# Fitting a nanobody to the POTRA domain of DivIB

A site made of a β-strand beside a helix poses two chemical problems at once. The strand offers backbone hydrogen bonds that demand close alignment, while the helix presents polar and charged side chains that need new partners if they are to give up their water. The target here, the POTRA domain of the *Staphylococcus aureus* cell division protein DivIB, presented such a site to a 121-residue nanobody.

Target sequence: SKIAHVNINGNNHVSTSKINKVLGVKNDSRMYTFSKKNAINDLEENPLIKSVEIHKQLPNTLNVDITEN

Starting nanobody: EVQLVESGGRLVRTGGSLRLSCAASGDSVSNYVMGWFRQAPGKEREVVAEIHPIVNTTWHADFVKGRFTISRDNAKNTVYLQMNSLKPEDTAVYYCAAKKDYDDHESYDHWGQGTQVTVSS

Backbone model:
């Protein structure tokens, strides 16, 4: 149940590295304790981001879909 | 200095699948943001996918989303591009590239020589 993969898509102008830093997923992060709601709120503070969807793909993957302004 | 060698490019039919490999030597791929790029004749080189050192964070360009998957095998010091549902517009020379894991303003500065993928109709 550790997060092993994060797939980030939809960003063309906002860097993947910047999004990754805001998500804050580390090697010891867990699927069940990761807060999608907090991550979406933090990401949407960037004025270049219109919306964010995060989907947990069991057992160990986060799918992050970015829509930019 | 990391050195990169791509392999696996060949002729495939529309709808087919192909896996490209990027073997690295001289340094570990885990120290780099690794990317796949492609360039068709007369077109600009474009980024296809990236994989980052932390938790295998990946990014895929919209034009390959759902069809291509980048992955990394640290034990083999190799990065892969799994290419499914291939289309003629995917025909290009595919390049593996690396940059240090730092701010995105830095360019990719280590490149392979490329491998040709040709998708027939």
């Amino acid at each position: 149940s550790k997060i092993a993969h994060v797939n980030i898509n939809g960003n063309n102008h906002v860097s993947t590295s910047k999004i990754n830093k805001v998500l804050g997923v580390k090697n010891d992060s867990r699927m069940y304790t990761f807060s999608k709601k907090n991550a979406i709120n933090d990401l949407e503070e960037n004025p270049l981001i219109k919306s964010v969807e995060i989907h947990k793909q069991l057992p160990n993957t986060l799918n992050v879909d970015i829509t930019e302004n | 200095e990391v050195q990169l060698v791509e392999s696996g490019g060949r002729l495939v039919r529309t709808g087919g699948s192909l896996r490209l490999s990027c073997a690295a030597s001289g340094d570990s791929v885990s120290n780099y943001v690794m990317g796949w790029f492609r360039q068709a004749p007369g077109k600009e080189r474009e980024v296809v996918a990236e994989i980052h050192p932390i938790v295998n964070t990946t990014w895929h360009a919209d034009f390959v989303k759902g069809r291509f998957t980048i992955s990394r095998d640290n034990a083999k010091n190799t990065v892969y591009l799994q290419m499914n549902s291939l289309k003629p517009e995917d025909t290009a020379v595919y390049y593996c590239a690396a940059k240090k894991d730092y701010d995105d303003h830095e360019s990719y500065d280590h490149w392979g020589q490329g491998t040709q993928v040709t998708v027939s109709s």

Every structure and effect described here came from computational prediction rather than measurement. Numbering is sequential along each chain and follows no antibody scheme.

At the start, the binder's CDR2 lay against target strand residues V6 to I8 and reached across to T16, S17 and N20 on the helix. CDR3 met target S15 and K21. Each candidate carried mutations in the parent sequence, meaning the best binder up to that point.

## T58Y

Binder T58 paired its backbone with target V6 and I8 and hydrogen-bonded to N7. With T58Y in place, predicted binding was stronger than for the starting design, and the mutation was carried forward.

The tyrosine kept the pairing and lay against target H5, V6 and N7. Binder N56 also gained backbone bonds to target A4 and V6 and contact with H5, so the ring probably helped seat a longer stretch of CDR2 along the strand.

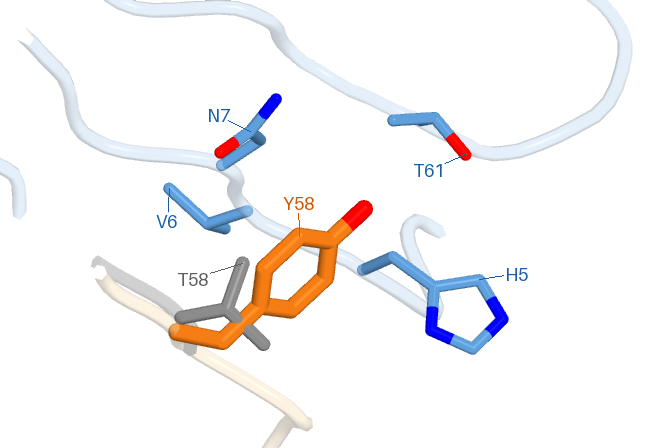
T58Y, with the old side chain in gray, the new one in orange, and target H5, V6, N7 and T61 in blue. Each close-up shows one of several predicted models, with close polar atoms joined by dashes; the discussion ignores those that don't recur across predictions.

## N56S + Y58H + D104T

Binder N56 and Y58 held the target strand, while D104 hydrogen-bonded to target S15. With these three mutations, the binder was expected to bind far less tightly, and the parent sequence stood.

The candidate could not be placed reliably on the target. Disturbing two strand-pairing residues was a plausible cause, but D104T could not be excluded.

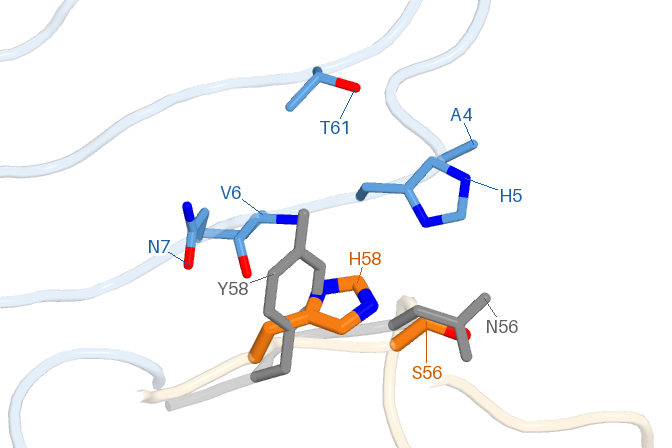
Y58H and N56S beside target A4, H5, V6 and N7.

## Y58N

The parent's Y58 ring covered target H5, V6 and N7. Introducing Y58N was predicted to weaken binding greatly, so tyrosine stayed.

Asparagine preserved the backbone pairing and hydrogen-bonded to target N7, but no longer packed against H5 or V6. Binder N56 also lost its hold on target A4 and H5. As with the original threonine, a small polar side chain bonded to N7 seemed a poor substitute for a larger packing surface.

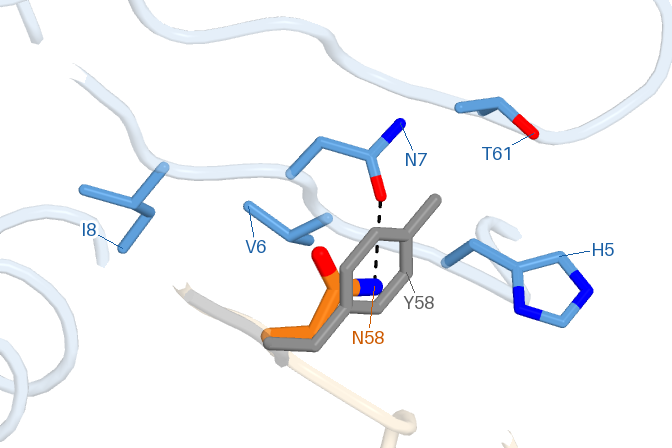
Y58N with target H5, V6, N7 and I8.

## T57S

Binder T57 sat between strand and helix, touching target V6, I8 and N20 and hydrogen-bonding to N20. The modelled complex bearing T57S was much looser than the parent's, and the mutation was dropped.

Serine retained the hydrogen bond but lost the packing, and binder N56 lost its backbone bond to target A4. Threonine's extra methyl group apparently filled a small hydrophobic space and steadied the neighboring backbone.

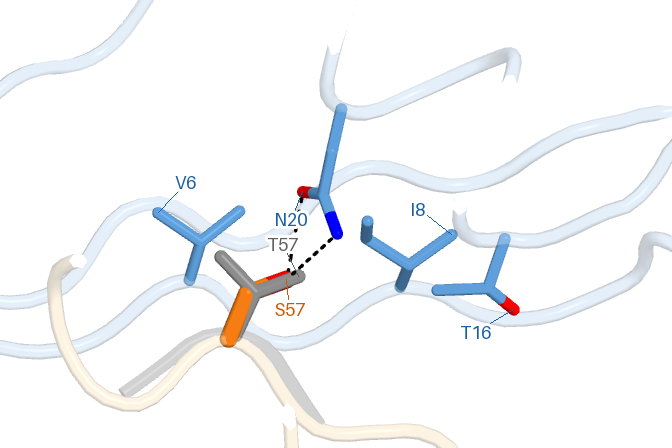
T57S among target V6, I8, T16 and N20.

## E50D + N56P

Binder E50 only grazed target T16, whereas N56 paired with target A4 and V6 and rested on H5. Set against the parent sequence, this candidate's computed binding was inferior, and it was not kept.

D50 remained marginal, and P56 kept only the bond to target V6. Proline has no backbone NH to donate, which could explain the lost A4 bond, though neither mutation was tested alone.

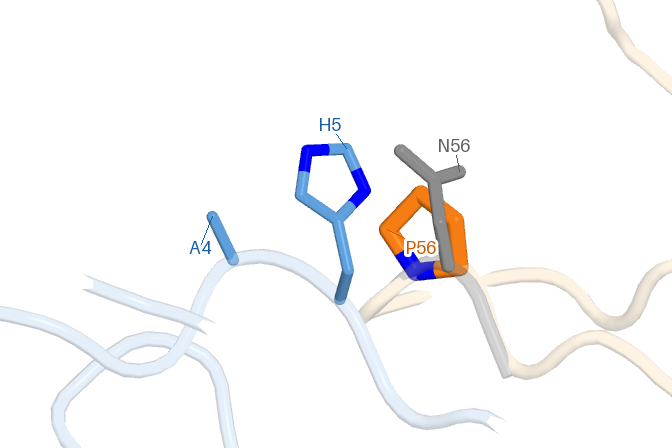
N56P beside target A4 and H5.

## H52L + K99R + D103E

Binder H52 lay against target T16 and S17, while K99 and D103 had no persistent contacts in this parent. With all three mutations in place, predicted binding was stronger, and the candidate became the parent sequence.

L52 packed against target T16 and N20, R99 hydrogen-bonded to S17, and E103 just reached K21. Binder E106 gained a bond to target S15, while Y58 lost its packing against V6. The helix may have been better served by separate nonpolar and polar partners, but the gain belonged to the whole set.

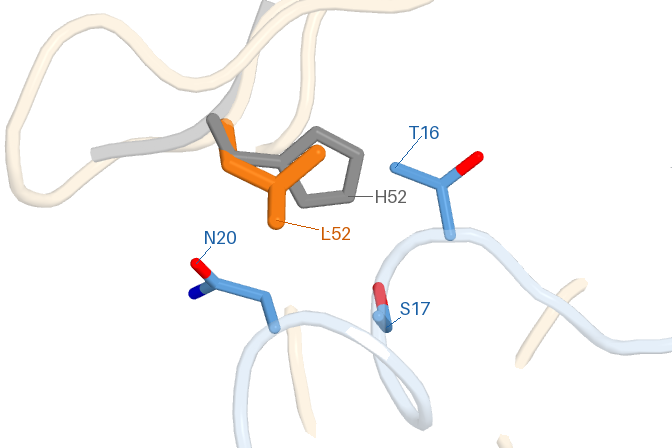
H52L facing target T16, S17 and N20.

## V55M + Y58L + E106Q

Binder V55 touched target V25 and K26, Y58 covered H5 and N7, and E106 bonded to S15. With these mutations, the binder was expected to bind about as tightly, and the parent sequence was retained.

M55 shifted to target N27, L58 kept only its backbone pairing, and binder N56 released target A4 and H5. In exchange, Q106 engaged target S15 and the H13 backbone, binder E50 bonded to target T16, and binder K65 met target N9 and D65. These gains may have offset the losses along the strand.

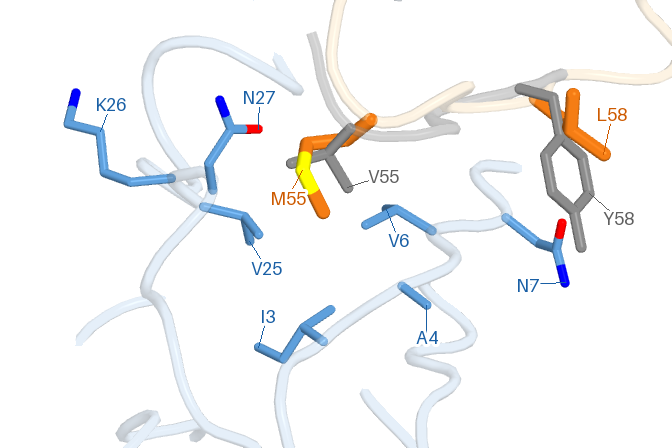
V55M and Y58L with target V6, N7, V25, K26 and N27.

## Y102D + H105P

In CDR3, Y102 brushed target K21 and H105 made no lasting contact. The modelled complex bearing both mutations was tighter than the parent's, so both were carried forward.

D102 only skirted target S15 and S17, but P105 settled against S15, which exchanged its bond to binder E106 for one to the E103 backbone. Binder E50 bonded to target T16, and binder K65 touched target N9. Proline may have restrained the loop, and aspartate may have suited the lysine-bearing helix, but their effects could not be separated.

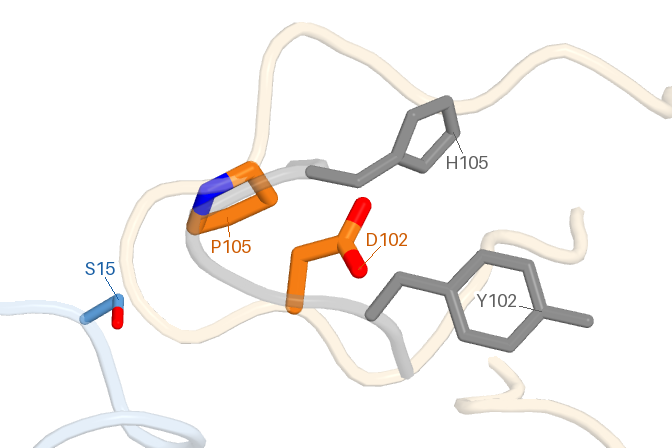
Y102D and H105P near target S15.

## I54F + N56Y

Binder I54 lay at the fringe of target V25 and N27. N56 paired with target A4 and V6, touched H5, and now made an additional bond to the A4 backbone. Introducing both aromatics was predicted to weaken binding sharply, and neither was kept.

F54 stayed peripheral, while Y56 lost the bonds to target A4. Binder V55 came away from target V25 and K26, and D104 lost a salt bridge to target K18, suggesting that the added bulk had shifted the binder.

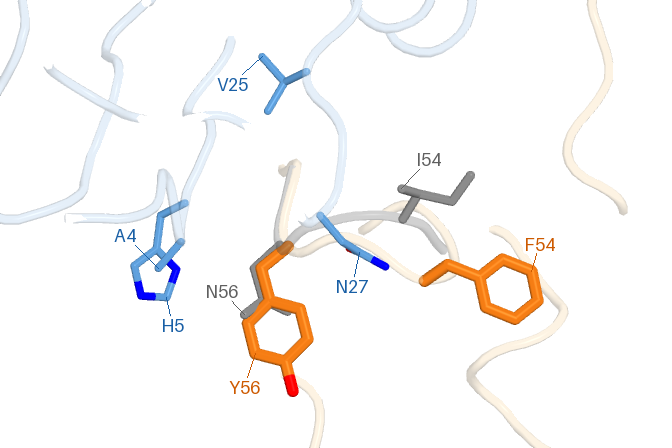
N56Y and I54F with target A4, H5, V25 and N27.

## T57P + D102E + D104G

Binder T57 bridged target V6, I8 and N20, D102 lay near S15 and S17, and D104 paired with K18. Against the parent sequence, this candidate's computed binding was far inferior, and it was discarded.

No dependable bound arrangement emerged. Proline might have distorted the pairing segment, and glycine removed a charged partner for the helix, but neither explanation was isolated.

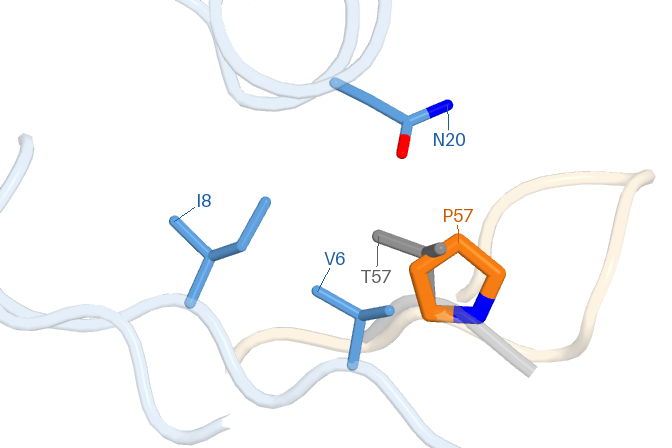
T57P laid onto the parent's pose, with target V6, I8 and N20.

## V33Q

V33, in CDR1, made only glancing contact with target S17. With V33Q in place, predicted binding was much weaker, so valine stayed.

Glutamine was just as marginal a contact, yet hydrogen bonds disappeared from binder E50 to target T16, from R99 to S17, and from N56 to A4. The valine probably supported neighboring binder side chains in a way that the longer, polar glutamine could not.

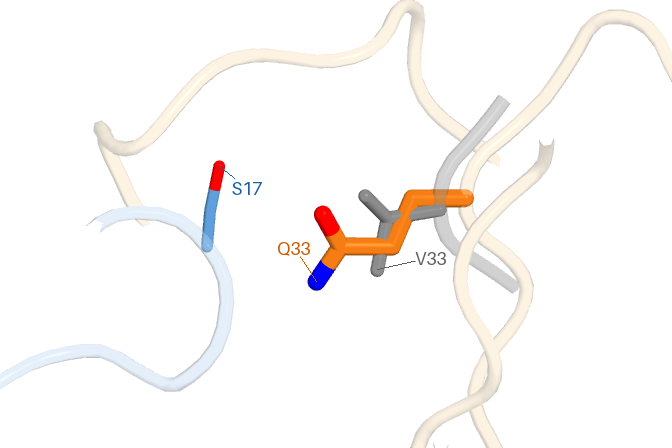
V33Q near target S17.

## L52T

Binder L52 spanned target T16 and N20. With L52T, the binder was expected to bind less tightly, and leucine was retained.

Threonine reached only N20. Binder N56 lost its pairing with target A4 and its contact with H5, although K65 gained a bond to target N9. The shorter, β-branched side chain seemed unable to cover the same stretch of helix.

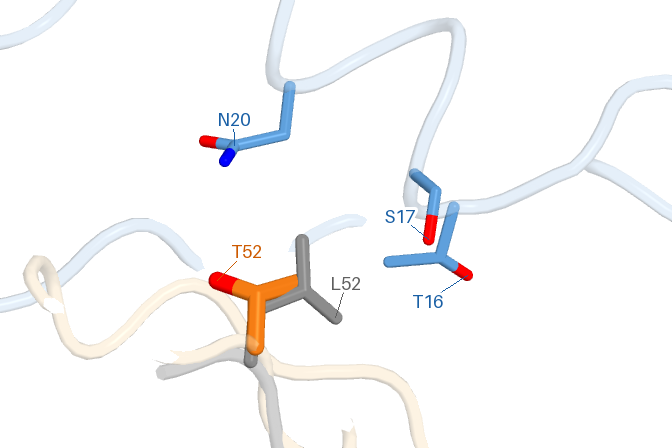
L52T facing target T16, S17 and N20.

## T57V + Y58F

Binder T57 combined packing with a hydrogen bond to target N20, while Y58 lay over target H5 and N7. The modelled complex bearing both mutations was far looser, and the parent sequence stood.

Both replacements still packed, but valine could not hydrogen-bond to N20. Links from binder E50, N56 and D104 to target T16, A4 and K18, respectively, were also lost. The missing threonine hydroxyl was the more visible suspect, although the tyrosine hydroxyl went with it.

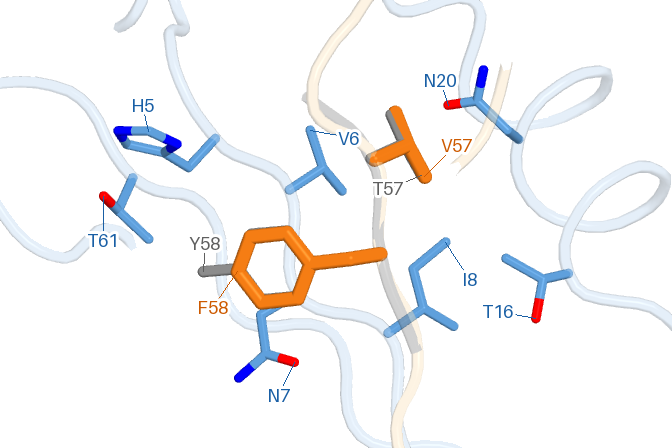
Y58F and T57V with target H5, V6, N7, I8 and N20.

## L52N + T57L + E103Y

Binder L52 and T57 both touched target N20. E103 bonded to target S15 through its backbone, lay along K18 and K21, and formed a salt bridge with K21. Introducing these mutations was predicted to weaken binding severely, and none was kept.

Without a trustworthy pose, contacts could not explain the result. Crowding at position 57, reduced packing at 52 and lost charge at 103 were all plausible.

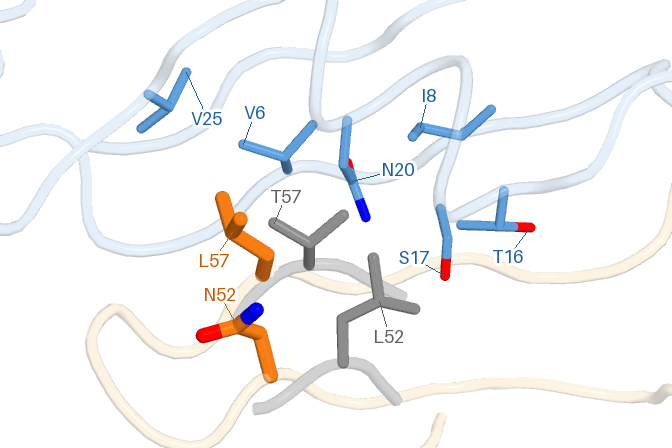
T57L and L52N with target V6, I8, T16, S17 and N20.

## L52W + Y58I + P105S

Binder L52 rested on target T16 and N20, Y58 on H5 and N7, and P105 on S15. Compared with the parent sequence, the candidate's computed binding was greatly inferior, and it was set aside.

W52 engaged target T16 and S17 but left N20, I58 kept only backbone pairing, and S105 made no stable contact. Binder E106 regained target S15, while binder E50 and N56 lost contacts. Packing losses at several places probably outweighed the new hydrogen bonds.

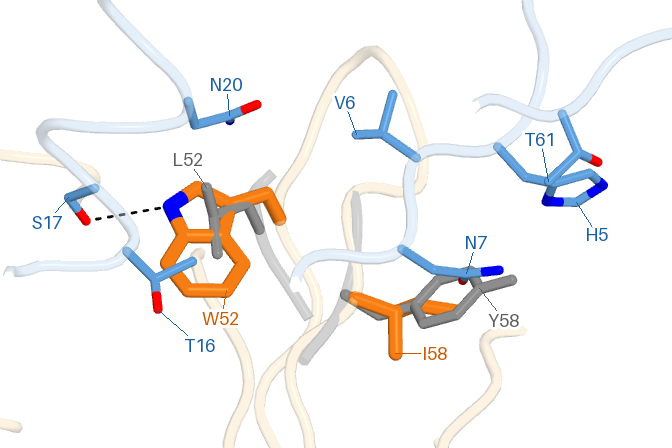
Y58I and L52W with target H5, N7, T16, S17 and N20.

## N56D + D101T

Binder N56 held target A4, H5 and V6, and D101 hydrogen-bonded to target S17. With both mutations in place, predicted binding was weaker, and the parent sequence remained.

D56 preserved the strand pairing but lost the additional bond to the A4 backbone, consistent with aspartate lacking asparagine's side-chain donor. T101 left the target, and binder E50 and E103 lost contacts around the helix, so either mutation could have contributed.

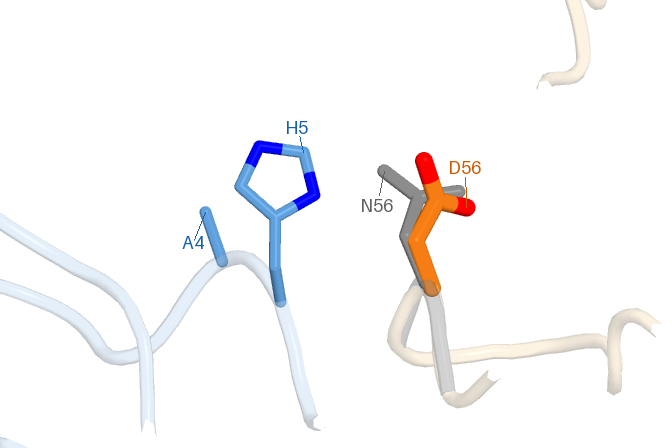
N56D beside target A4 and H5.

## L52F + N56M + T57D

Binder L52 faced the target helix, N56 paired with the strand, and T57 sat between the two. With these mutations, the binder was expected to bind much less tightly, and the candidate was dropped.

Its placement on the target was uncertain. A carboxylate beside hydrophobic target V6 and I8 would probably have been costly, though the other mutations may also have mattered.

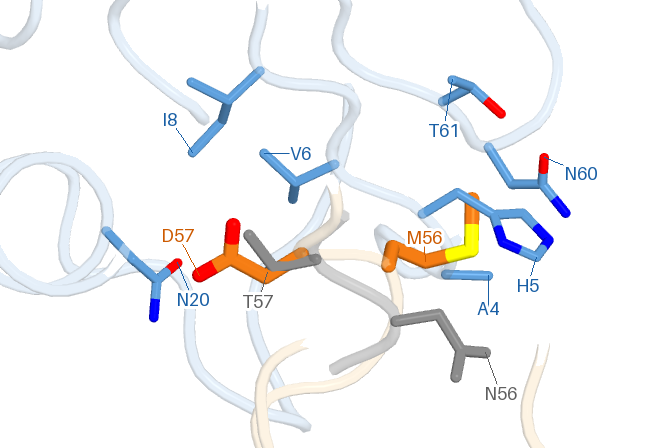
T57D and N56M laid onto the parent's pose, with target A4, H5, V6, I8 and N20.

## V55D + W59N + E103Q

Binder V55 touched target V25 and K26, W59 bonded to N11 and leaned on T16, and E103 paired with K21. Introducing all three mutations was predicted to weaken binding greatly, so the parent sequence stayed.

No convincing complex emerged. The mutations charged a nonpolar contact, removed a broad ring and neutralized a salt-bridge partner, any of which might have been responsible.

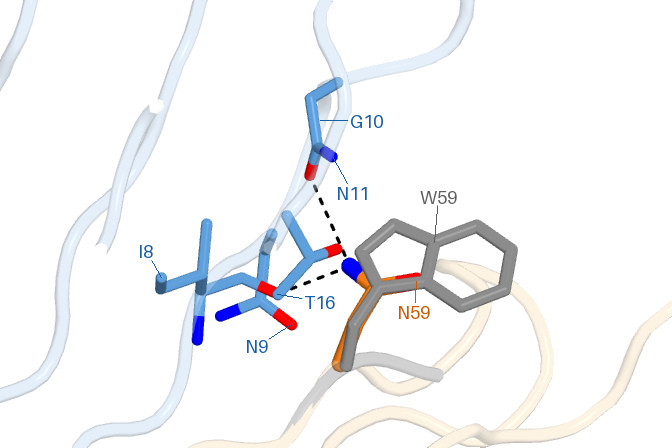
W59N with target I8, N9, G10, N11 and T16.

## L52R + Y58T + E103D

Binder L52 covered target T16 and N20, Y58 covered H5 and N7, and E103 reached K18 and K21. The complex bearing these mutations was predicted to be far looser than the parent's, and none was retained.

The pose was again unresolved. Y58T reversed an individually favorable mutation and probably contributed, while arginine near the helix lysines and a shorter acid at 103 may have added to the cost.

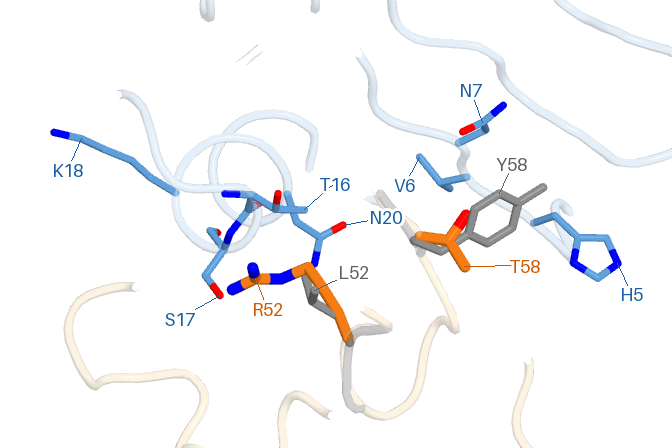
Y58T and L52R laid onto the parent's pose, with target H5, N7, T16, K18 and N20.

## The best design and what the predictions favored

The best design was T58Y + H52L + K99R + D103E + Y102D + H105P. It had a confidently modelled interface and far better predicted binding than the start.

Its sequence: EVQLVESGGRLVRTGGSLRLSCAASGDSVSNYVMGWFRQAPGKEREVVAEILPIVNTYWHADFVKGRFTISRDNAKNTVYLQMNSLKPEDTAVYYCAARKDDEDPESYDHWGQGTQVTVSS

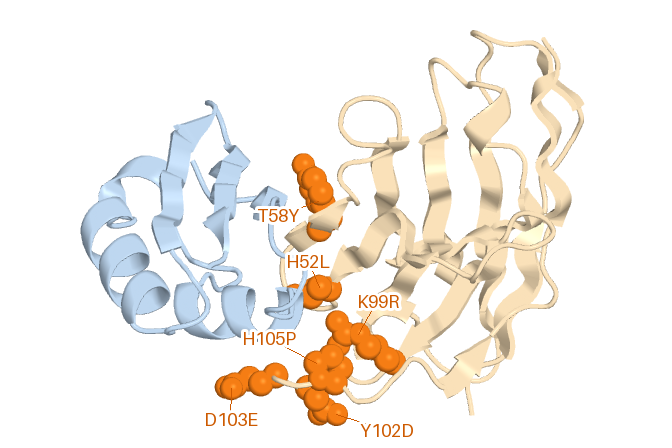
The whole final complex, with the target in pale blue, the binder in pale orange, and side chains that differ from the start as orange spheres.

The predictions favored a CDR2 that paired with target A4, V6 and I8 through binder positions 56 and 58. Asparagine at 56 offered an additional hydrogen bond, and tyrosine at 58 outperformed small polar residues, although leucine was tolerated in one combination. Between them, threonine at 57 supplied both packing and a hydroxyl for target N20, and every candidate that replaced it fared far worse. Binder V55 and W59 flanked this segment with aliphatic and aromatic contacts.

Along the helix, the favored binder had leucine at 52, hydrogen-bonding partners for target T16 and S17 in E50, R99 and D101, and the acids E103 and D104 facing target K21 and K18. Binder P105 rested on target S15. Apart from leucine, support for these choices came from contacts and combined mutations.

The predictions argued against proline in the pairing segment, against shrinking the side chains at 52, 57 or 58 to small polar ones and, less certainly, against removing the CDR3 acids. They also favored keeping a compact valine at 33, a position that mattered despite hardly meeting the target.